The starting design is a 63-residue helical minibinder against an ATP-dependent endonuclease from Nocardioides, of which the sequence below may be a single domain. All structures and outcomes described here come from prediction, and none has been measured.

Target: MTPRTVVLVEGDSDAVVVALLARRNGLVEATEVVPMGGVTNVGRHVRRLASGERGVLVLGLCDAPERRFLERAEPALDGIFVCDRDLEEELIRAVGPDQVLDVLDELDELGRFRTFQAQPEWRERPLPDQLRRFAGTRSGRKAVLAERLAGRLTPRTTPRALAELFAVVERQAVER

Starting binder: MTDDELLRALARLGRPSDDPEERARQFEERLAGLGLTPAEQEEVREIMRMVKLPPSYFDAVSR

Computed backbone of the complex, before any changes:
Amino acid sequence: MTPRTVVLVEGDSDAVVVALLARRNGLVEATEVVPMGGVTNVGRHVRRLASGERGVLVLGLCDAPERRFLERAEPALDGIFVCDRDLEEELIRAVGPDQVLDVLDELDELGRFRTFQAQPEWRERPLPDQLRRFAGTRSGRKAVLAERLAGRLTPRTTPRALAELFAVVERQAVER
Amino acid sequence: MTDDELLRALARLGRPSDDPEERARQFEERLAGLGLTPAEQEEVREIMRMVKLPPSYFDAVSR
Repeated sequence: MTPRTVVLVEGDSDAVVVALLARRNGLVEATEVVPMGGVTNVGRHVRRLASGERGVLVLGLCDAPERRFLERAEPALDGIFVCDRDLEEELIRAVGPDQVLDVLDELDELGRFRTFQAQPEWRERPLPDQLRRFAGTRSGRKAVLAERLAGRLTPRTTPRALAELFAVVERQAVER
Repeated sequence: MTDDELLRALARLGRPSDDPEERARQFEERLAGLGLTPAEQEEVREIMRMVKLPPSYFDAVSR
């Protein structure tokens, strides 16, 4: 089935998070999610989509520092949605640090986090910053944590960028 | 199926073959081995159609 909306995202964990939310909103058939492998690849992806089926809405999701790369492709993008400062920070903030610690415990990572947290460089930083950095010290952890945190979101806690993105996807799907 | 169940299913599928024809057969064989109902298998297929994940994703999330 040809999707009506393509969502371009920077990396694989971003793509899975968006896909889980699309599924939760009943939008699996309306949505394709494409990890770009870096926002600098946006040009290649929009050119590929332009040569394909017409009437496809093309949306971009990026982290705040990467916004300018998507804006350069803006004539070919139908919308740009920005996580501030990145998706991981949005998720940790939305879910709350206590639930993030619960997820780390479920993943058997809490002990490693406490060792990381106790390091002189990190022990006096805010807990959300510690959690965000710890998640980023290994790509597998970052992906799994982001995906599990997405599962803890509710409609009220969903980051604005994601909520607005899915409002557009839903509107496109209904207009069929 | 829950988000957690789906994510575990994705992790158990493992890294896909580099050969496109082998990839499709391998996917269905592995999916059939997960102990999922036909409806649950279709949910996994839907996610995999929605997101084109590279082999490195599966290396990162496999148990």

The binder's first and third helices lie against the target helix bearing Ala19, Leu20 and Arg23. The end of the third helix meets a target strand at Val33, and the following loop and fourth helix reach the target's Asp12, Val16 and Glu147. This design is the first baseline, and each mutant is made from and compared with the current one.

E43N/M50V changes binder Glu43, which forms a salt bridge with target Arg23, and Met50, which rests on target Ala19, Ala22, Val28, Thr31 and Val33. The pair is predicted to be tolerated, without gain, and the baseline stays. Asn43 hydrogen bonds to Arg23. Val50 reaches only Ala19 and Val28 but keeps the backbone hydrogen bond to Val33, and a new backbone bond from binder Lys52 to Val33 may compensate.

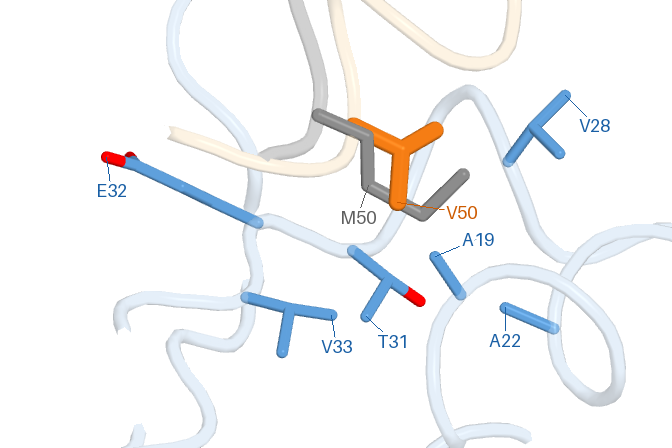
M50V is shown with target Ala19, Ala22, Val28, Thr31, Glu32 and Val33, with the old side chain gray, the new one orange and the target's residues blue. The close-ups each come from a single predicted structure, whose polar contacts are dashed; only those that persist from model to model count as bonds in the text.

D3M/E43L replaces binder Asp3, which touches target Leu20 and pairs with Arg23 and Arg24, and Glu43, another partner of Arg23. The mutant scores far below the baseline. Met3 contacts target Leu20 and Gly151, and Leu43 lies against Arg23, but neither can form a salt bridge. Leaving the arginines without these acids is the likely cost.

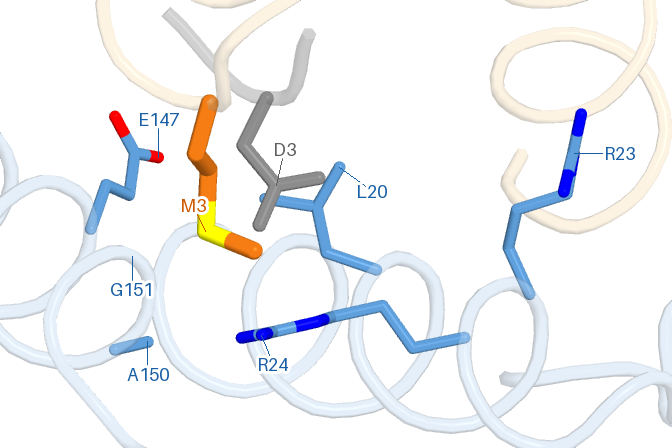
D3M is shown with target Leu20, Arg23, Arg24, Glu147, Ala150 and Gly151.

D3H/E43L alters the same two binder partners of target Arg23. The predicted effect is strongly negative. His3 touches target Leu20 and Gly151, and the salt bridges from both positions again disappear. A polar ring apparently cannot stand in for the acid, although Leu43 is in both mutants and may share the blame.

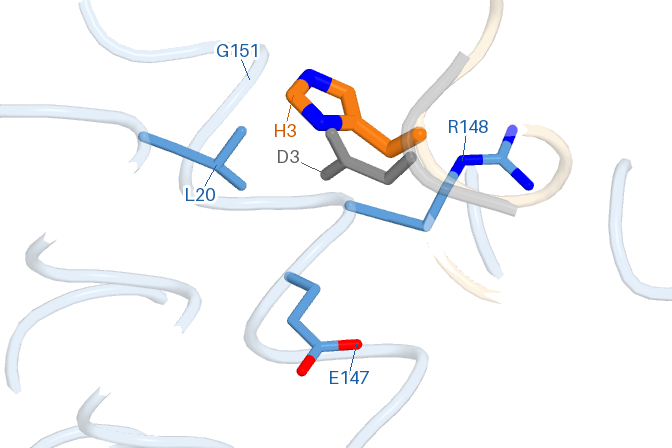
D3H is shown with target Leu20, Glu147, Arg148 and Gly151, the old binder laid onto the new pose.

P54S changes a binder loop proline that sits against target Asp12. It comes out ahead in the prediction and becomes the baseline. Ser54 hydrogen bonds to Asp12 through both backbone and side chain, and binder Lys52 gains a backbone bond to target Val33. Proline has neither an amide hydrogen nor a hydroxyl, so the gain probably comes from giving the carboxylate donors.

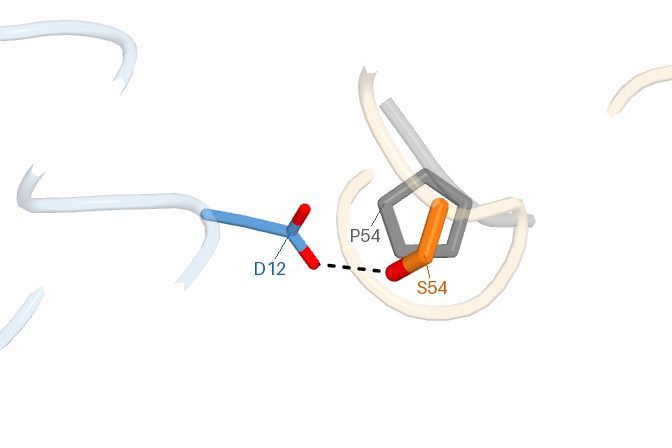
P54S is shown with target Asp12.

L7A/V51L shrinks binder Leu7, which touches target Leu20 and Glu147, and enlarges Val51, which sits on target Ala15, Ala19 and Val33. This mutant is expected to be a much weaker binder. Ala7 reaches only target Arg148, while Leu51 trades Val33 for Val16. Lost cover over Leu20 or a poorer fit at position 51 could be responsible.

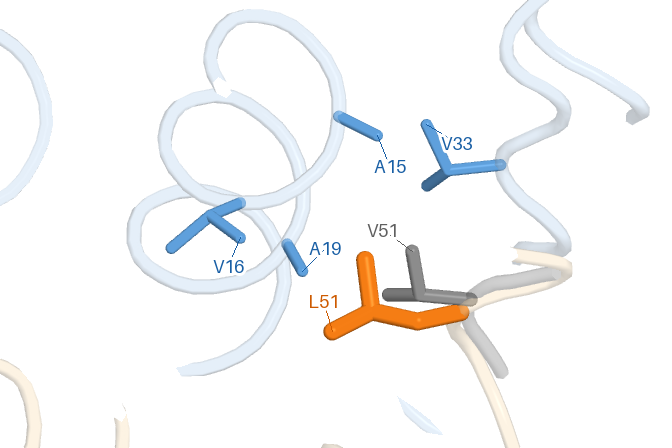
V51L is shown with target Ala15, Val16, Ala19 and Val33.

L6V/E43D shortens binder Leu6 and Glu43, which meet target Arg23 by nonpolar contact and a salt bridge, respectively. The mutant scores level with the baseline and is not kept. Val6 touches target Leu20 instead, and Asp43 retains the salt bridge. Preserving the chemistry at both positions seems to be enough.

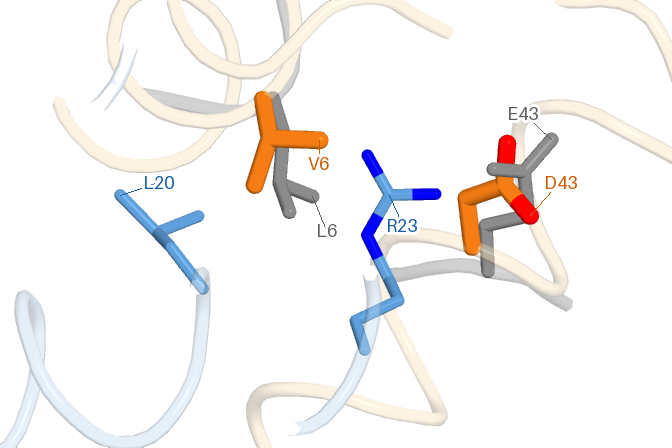
L6V and E43D are shown with target Leu20 and Arg23.

M48K changes a methionine in the binder's third helix that has no steady contact with the target. It is predicted to be damaging. Lys48 makes no steady contact either, and binder Tyr57 no longer rests against target Glu147. The contacts offer no clear explanation, though the methionine may support the binder's own fold.

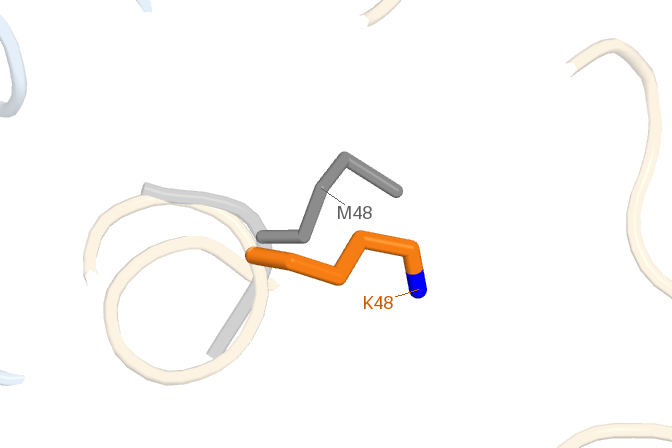
M48K is shown with no target residue near enough to draw.

L53R/R63K replaces binder Leu53, which covers target Asp12 and Val16, and the terminal Arg63, which grazes target Leu107 and Val144. It falls far behind in the prediction. Arg53 forms a salt bridge with Asp12 and touches target Pro35, while Lys63 has no steady partner. The new bridge probably cannot repay uncovering Val16 and losing binder Ser54's backbone bond to Asp12, though R63K may contribute.

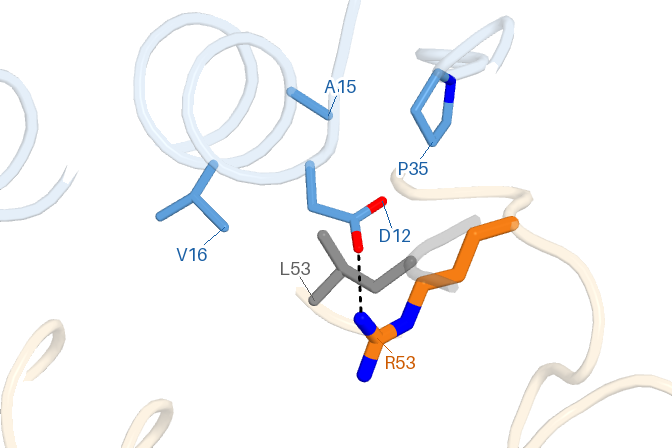
L53R is shown with target Asp12, Ala15, Val16 and Pro35.

E46A/K52Q changes binder Glu46, which brushes target Val28, and Lys52, which lies against target Glu32 and bonds to the Val33 backbone. The predicted effect is neutral, so the baseline stands. Gln52 hydrogen bonds to Glu32 and keeps the backbone bond, which needs no particular side chain. Ala46 makes only slight contact, and binder Arg49 gains a salt bridge with target Glu29.

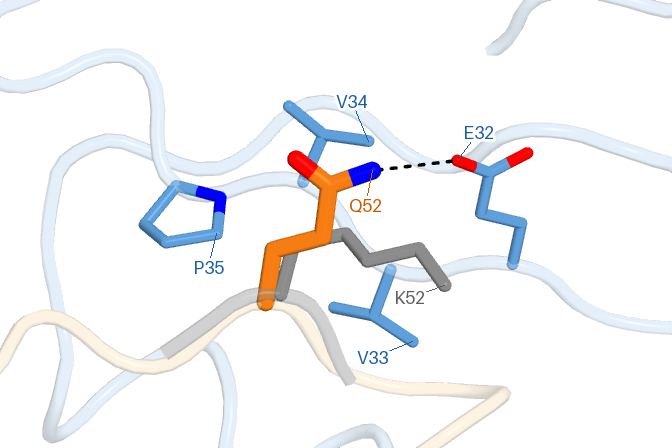
K52Q is shown with target Glu32, Val33, Val34 and Pro35.

I47F/S62N changes binder Ile47, now resting only on target Ala19, and Ser62, which has no steady target contact. The pair is predicted to be advantageous, and both mutations are carried forward. Phe47 spreads across target Ala19, Leu20 and Arg23, while Asn62 stays out of contact. The ring's broader coverage is the plausible cause, but it is not tested alone.

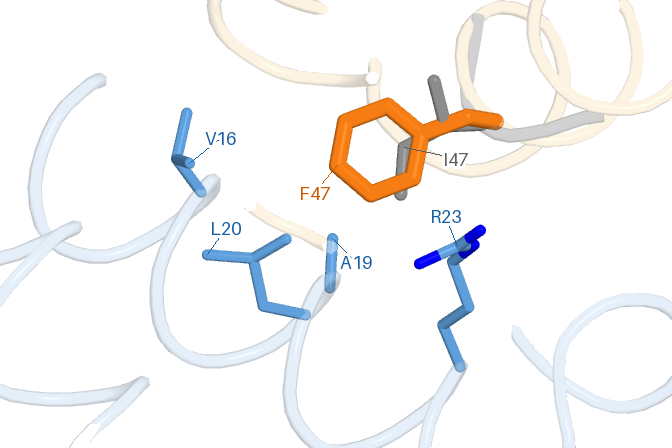
I47F is shown with target Val16, Ala19, Leu20 and Arg23.

L7I swaps binder Leu7, against target Leu20 and Glu147, for its isomer. The prediction is essentially unchanged, and leucine stays. Ile7 keeps the Leu20 contact, while both it and binder Tyr57 stop resting on Glu147. This suggests that Leu20 is the more important partner for position 7.

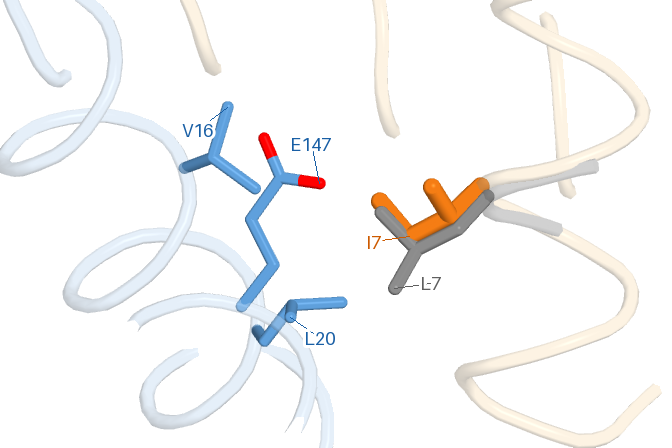
L7I is shown with target Val16, Leu20 and Glu147.

L7W/L53F puts aromatic rings in place of binder Leu7, on target Leu20 and Glu147, and Leu53, on target Asp12 and Val16. The mutant is expected to be a weaker binder. Trp7 adds target Val16 to its contacts and Phe53 adds Ala15, but binder Phe47, Val51 and Tyr57 lose target Leu20, Ala15 and Val16, respectively. The rings appear to displace neighbors that already covered this surface.

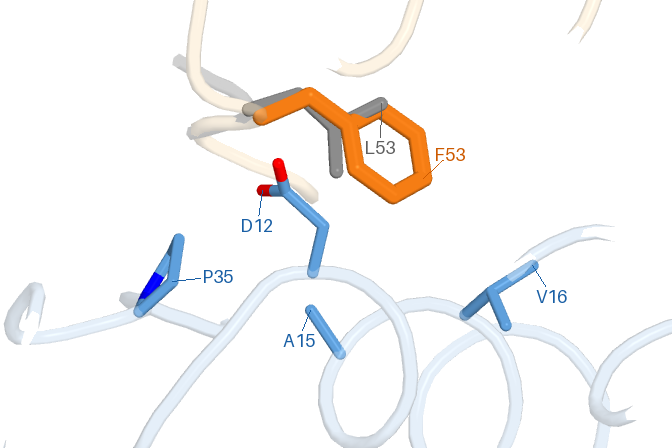
L53F is shown with target Asp12, Ala15, Val16 and Pro35.

L6E/E43D changes binder Leu6, which leans on target Arg23, and Glu43, which pairs with its charge. The predicted effect is severely negative. The mutant cannot be placed reliably on the target, so its contacts are unknown. Since E43D was tolerated alongside L6V on an earlier baseline, Glu6 is the likelier culprit, perhaps because it puts a charge into a nonpolar spot already flanked by acids.

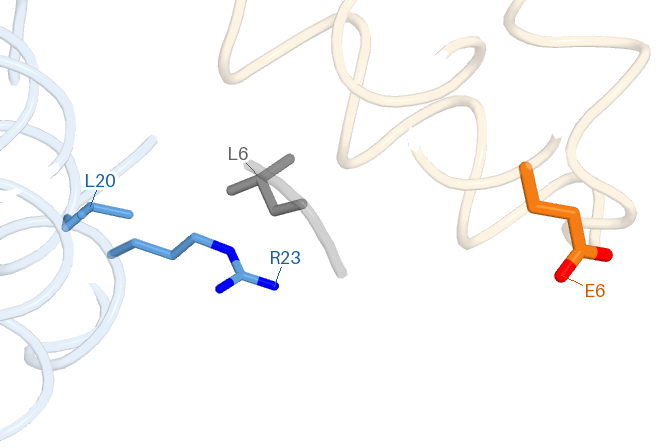
L6E is shown with target Leu20 and Arg23, the mutant laid onto the earlier design's pose.

E46A/A60E changes binder Glu46, now close to the like charge of target Glu29, and Ala60, which skims target Gly140. It scores above the baseline and replaces it. Ala46 lightly touches target Val28 and Glu29, Glu60 grazes target Ser139 and Gly140, and binder Arg49 pairs with Glu29. Relieved repulsion may help, but E46A gave the same bridge without a gain in E46A/K52Q, so neither mutation can be credited alone.

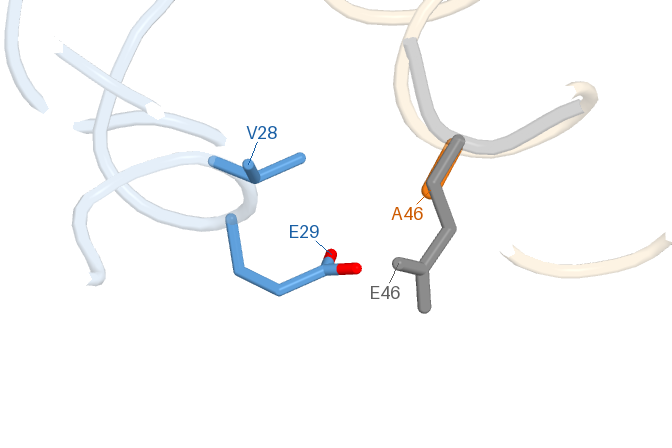
E46A is shown with target Val28 and Glu29.

M50I/S56T changes binder Met50, nestled among target Ala19, Ala22, Val28 and Thr31, and Ser56, at the edge of target Asp12. This mutant comes out behind in the prediction. Ile50 loses Ala22, Thr56 remains marginal, and the contacts of binder Phe47 with target Arg23, Arg49 with Glu29 and Val51 with Val33 disappear. Valine at position 50 also lost Ala22 yet was tolerated in an earlier pair, so these wider shifts may matter more than branching itself.

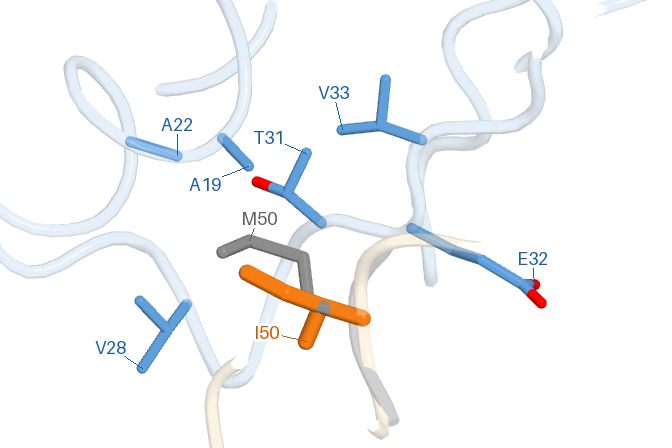
M50I is shown with target Ala19, Ala22, Val28, Thr31, Glu32 and Val33.

D3E lengthens binder Asp3, which touches target Leu20 and pairs with Arg23 and Arg24. It is predicted to be tolerated but brings no advantage, and is not kept. Glu3 retains Leu20 and the Arg24 salt bridge while giving up Arg23. Binder Glu43 still serves Arg23, which may be why the loss matters little.

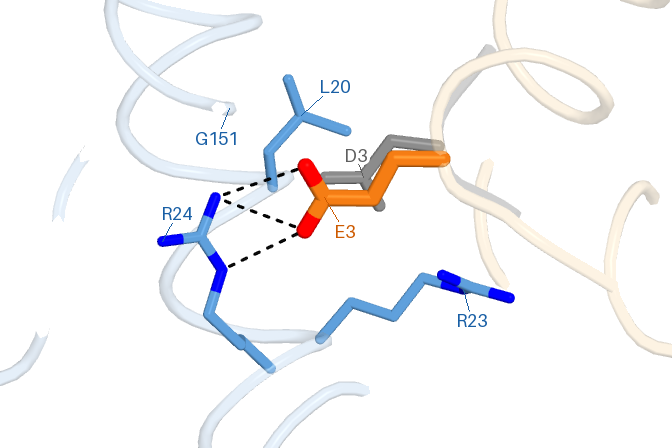
D3E is shown with target Leu20, Arg23, Arg24 and Gly151.

The best design overall carries E46A/I47F/P54S/A60E/S62N. It is expected to be a much stronger binder than the starting design, and its interface is predicted with confidence.

Final binder: MTDDELLRALARLGRPSDDPEERARQFEERLAGLGLTPAEQEEVRAFMRMVKLSPSYFDEVNR

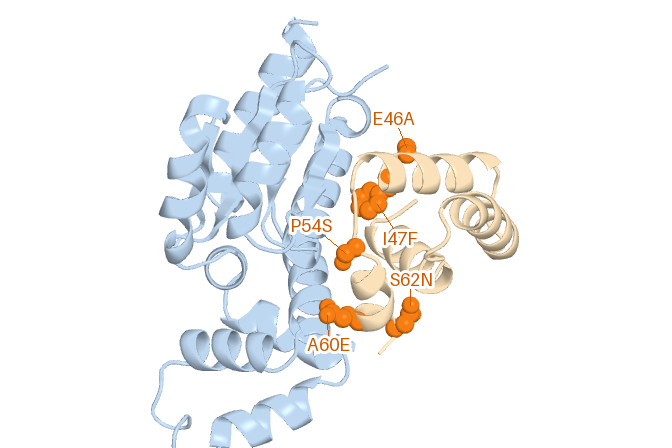
The final complex is shown with the target pale blue, the binder pale orange and the side chains that differ from the start as orange spheres.

Against this target, the predictions favor a nonpolar center with matched polar partners around it. Over target Ala15, Val16, Ala19 and Leu20, they favor binder Phe47, Met50, Val51 and Leu53, with medium aliphatic side chains at 6 and 7. An acid at binder position 3 and an acid or asparagine at 43 suit the target's Arg23 and Arg24. A small hydrogen bond donor at binder position 54 suits target Asp12, and the backbone at 50 and 52 pairs with target Val33. The best design also links binder Asp4, Arg49 and Tyr57 to target Arg148, Glu29 and Glu147, respectively, although none of these binder residues is varied.

The predictions disfavor lysine at binder position 48 and, with the caution due to paired mutations, removing the acids at 3 and 43 together, placing a charge at 6 or 53, shrinking 7 while enlarging 51, putting large rings at both 7 and 53, and combining Ile50 with Thr56.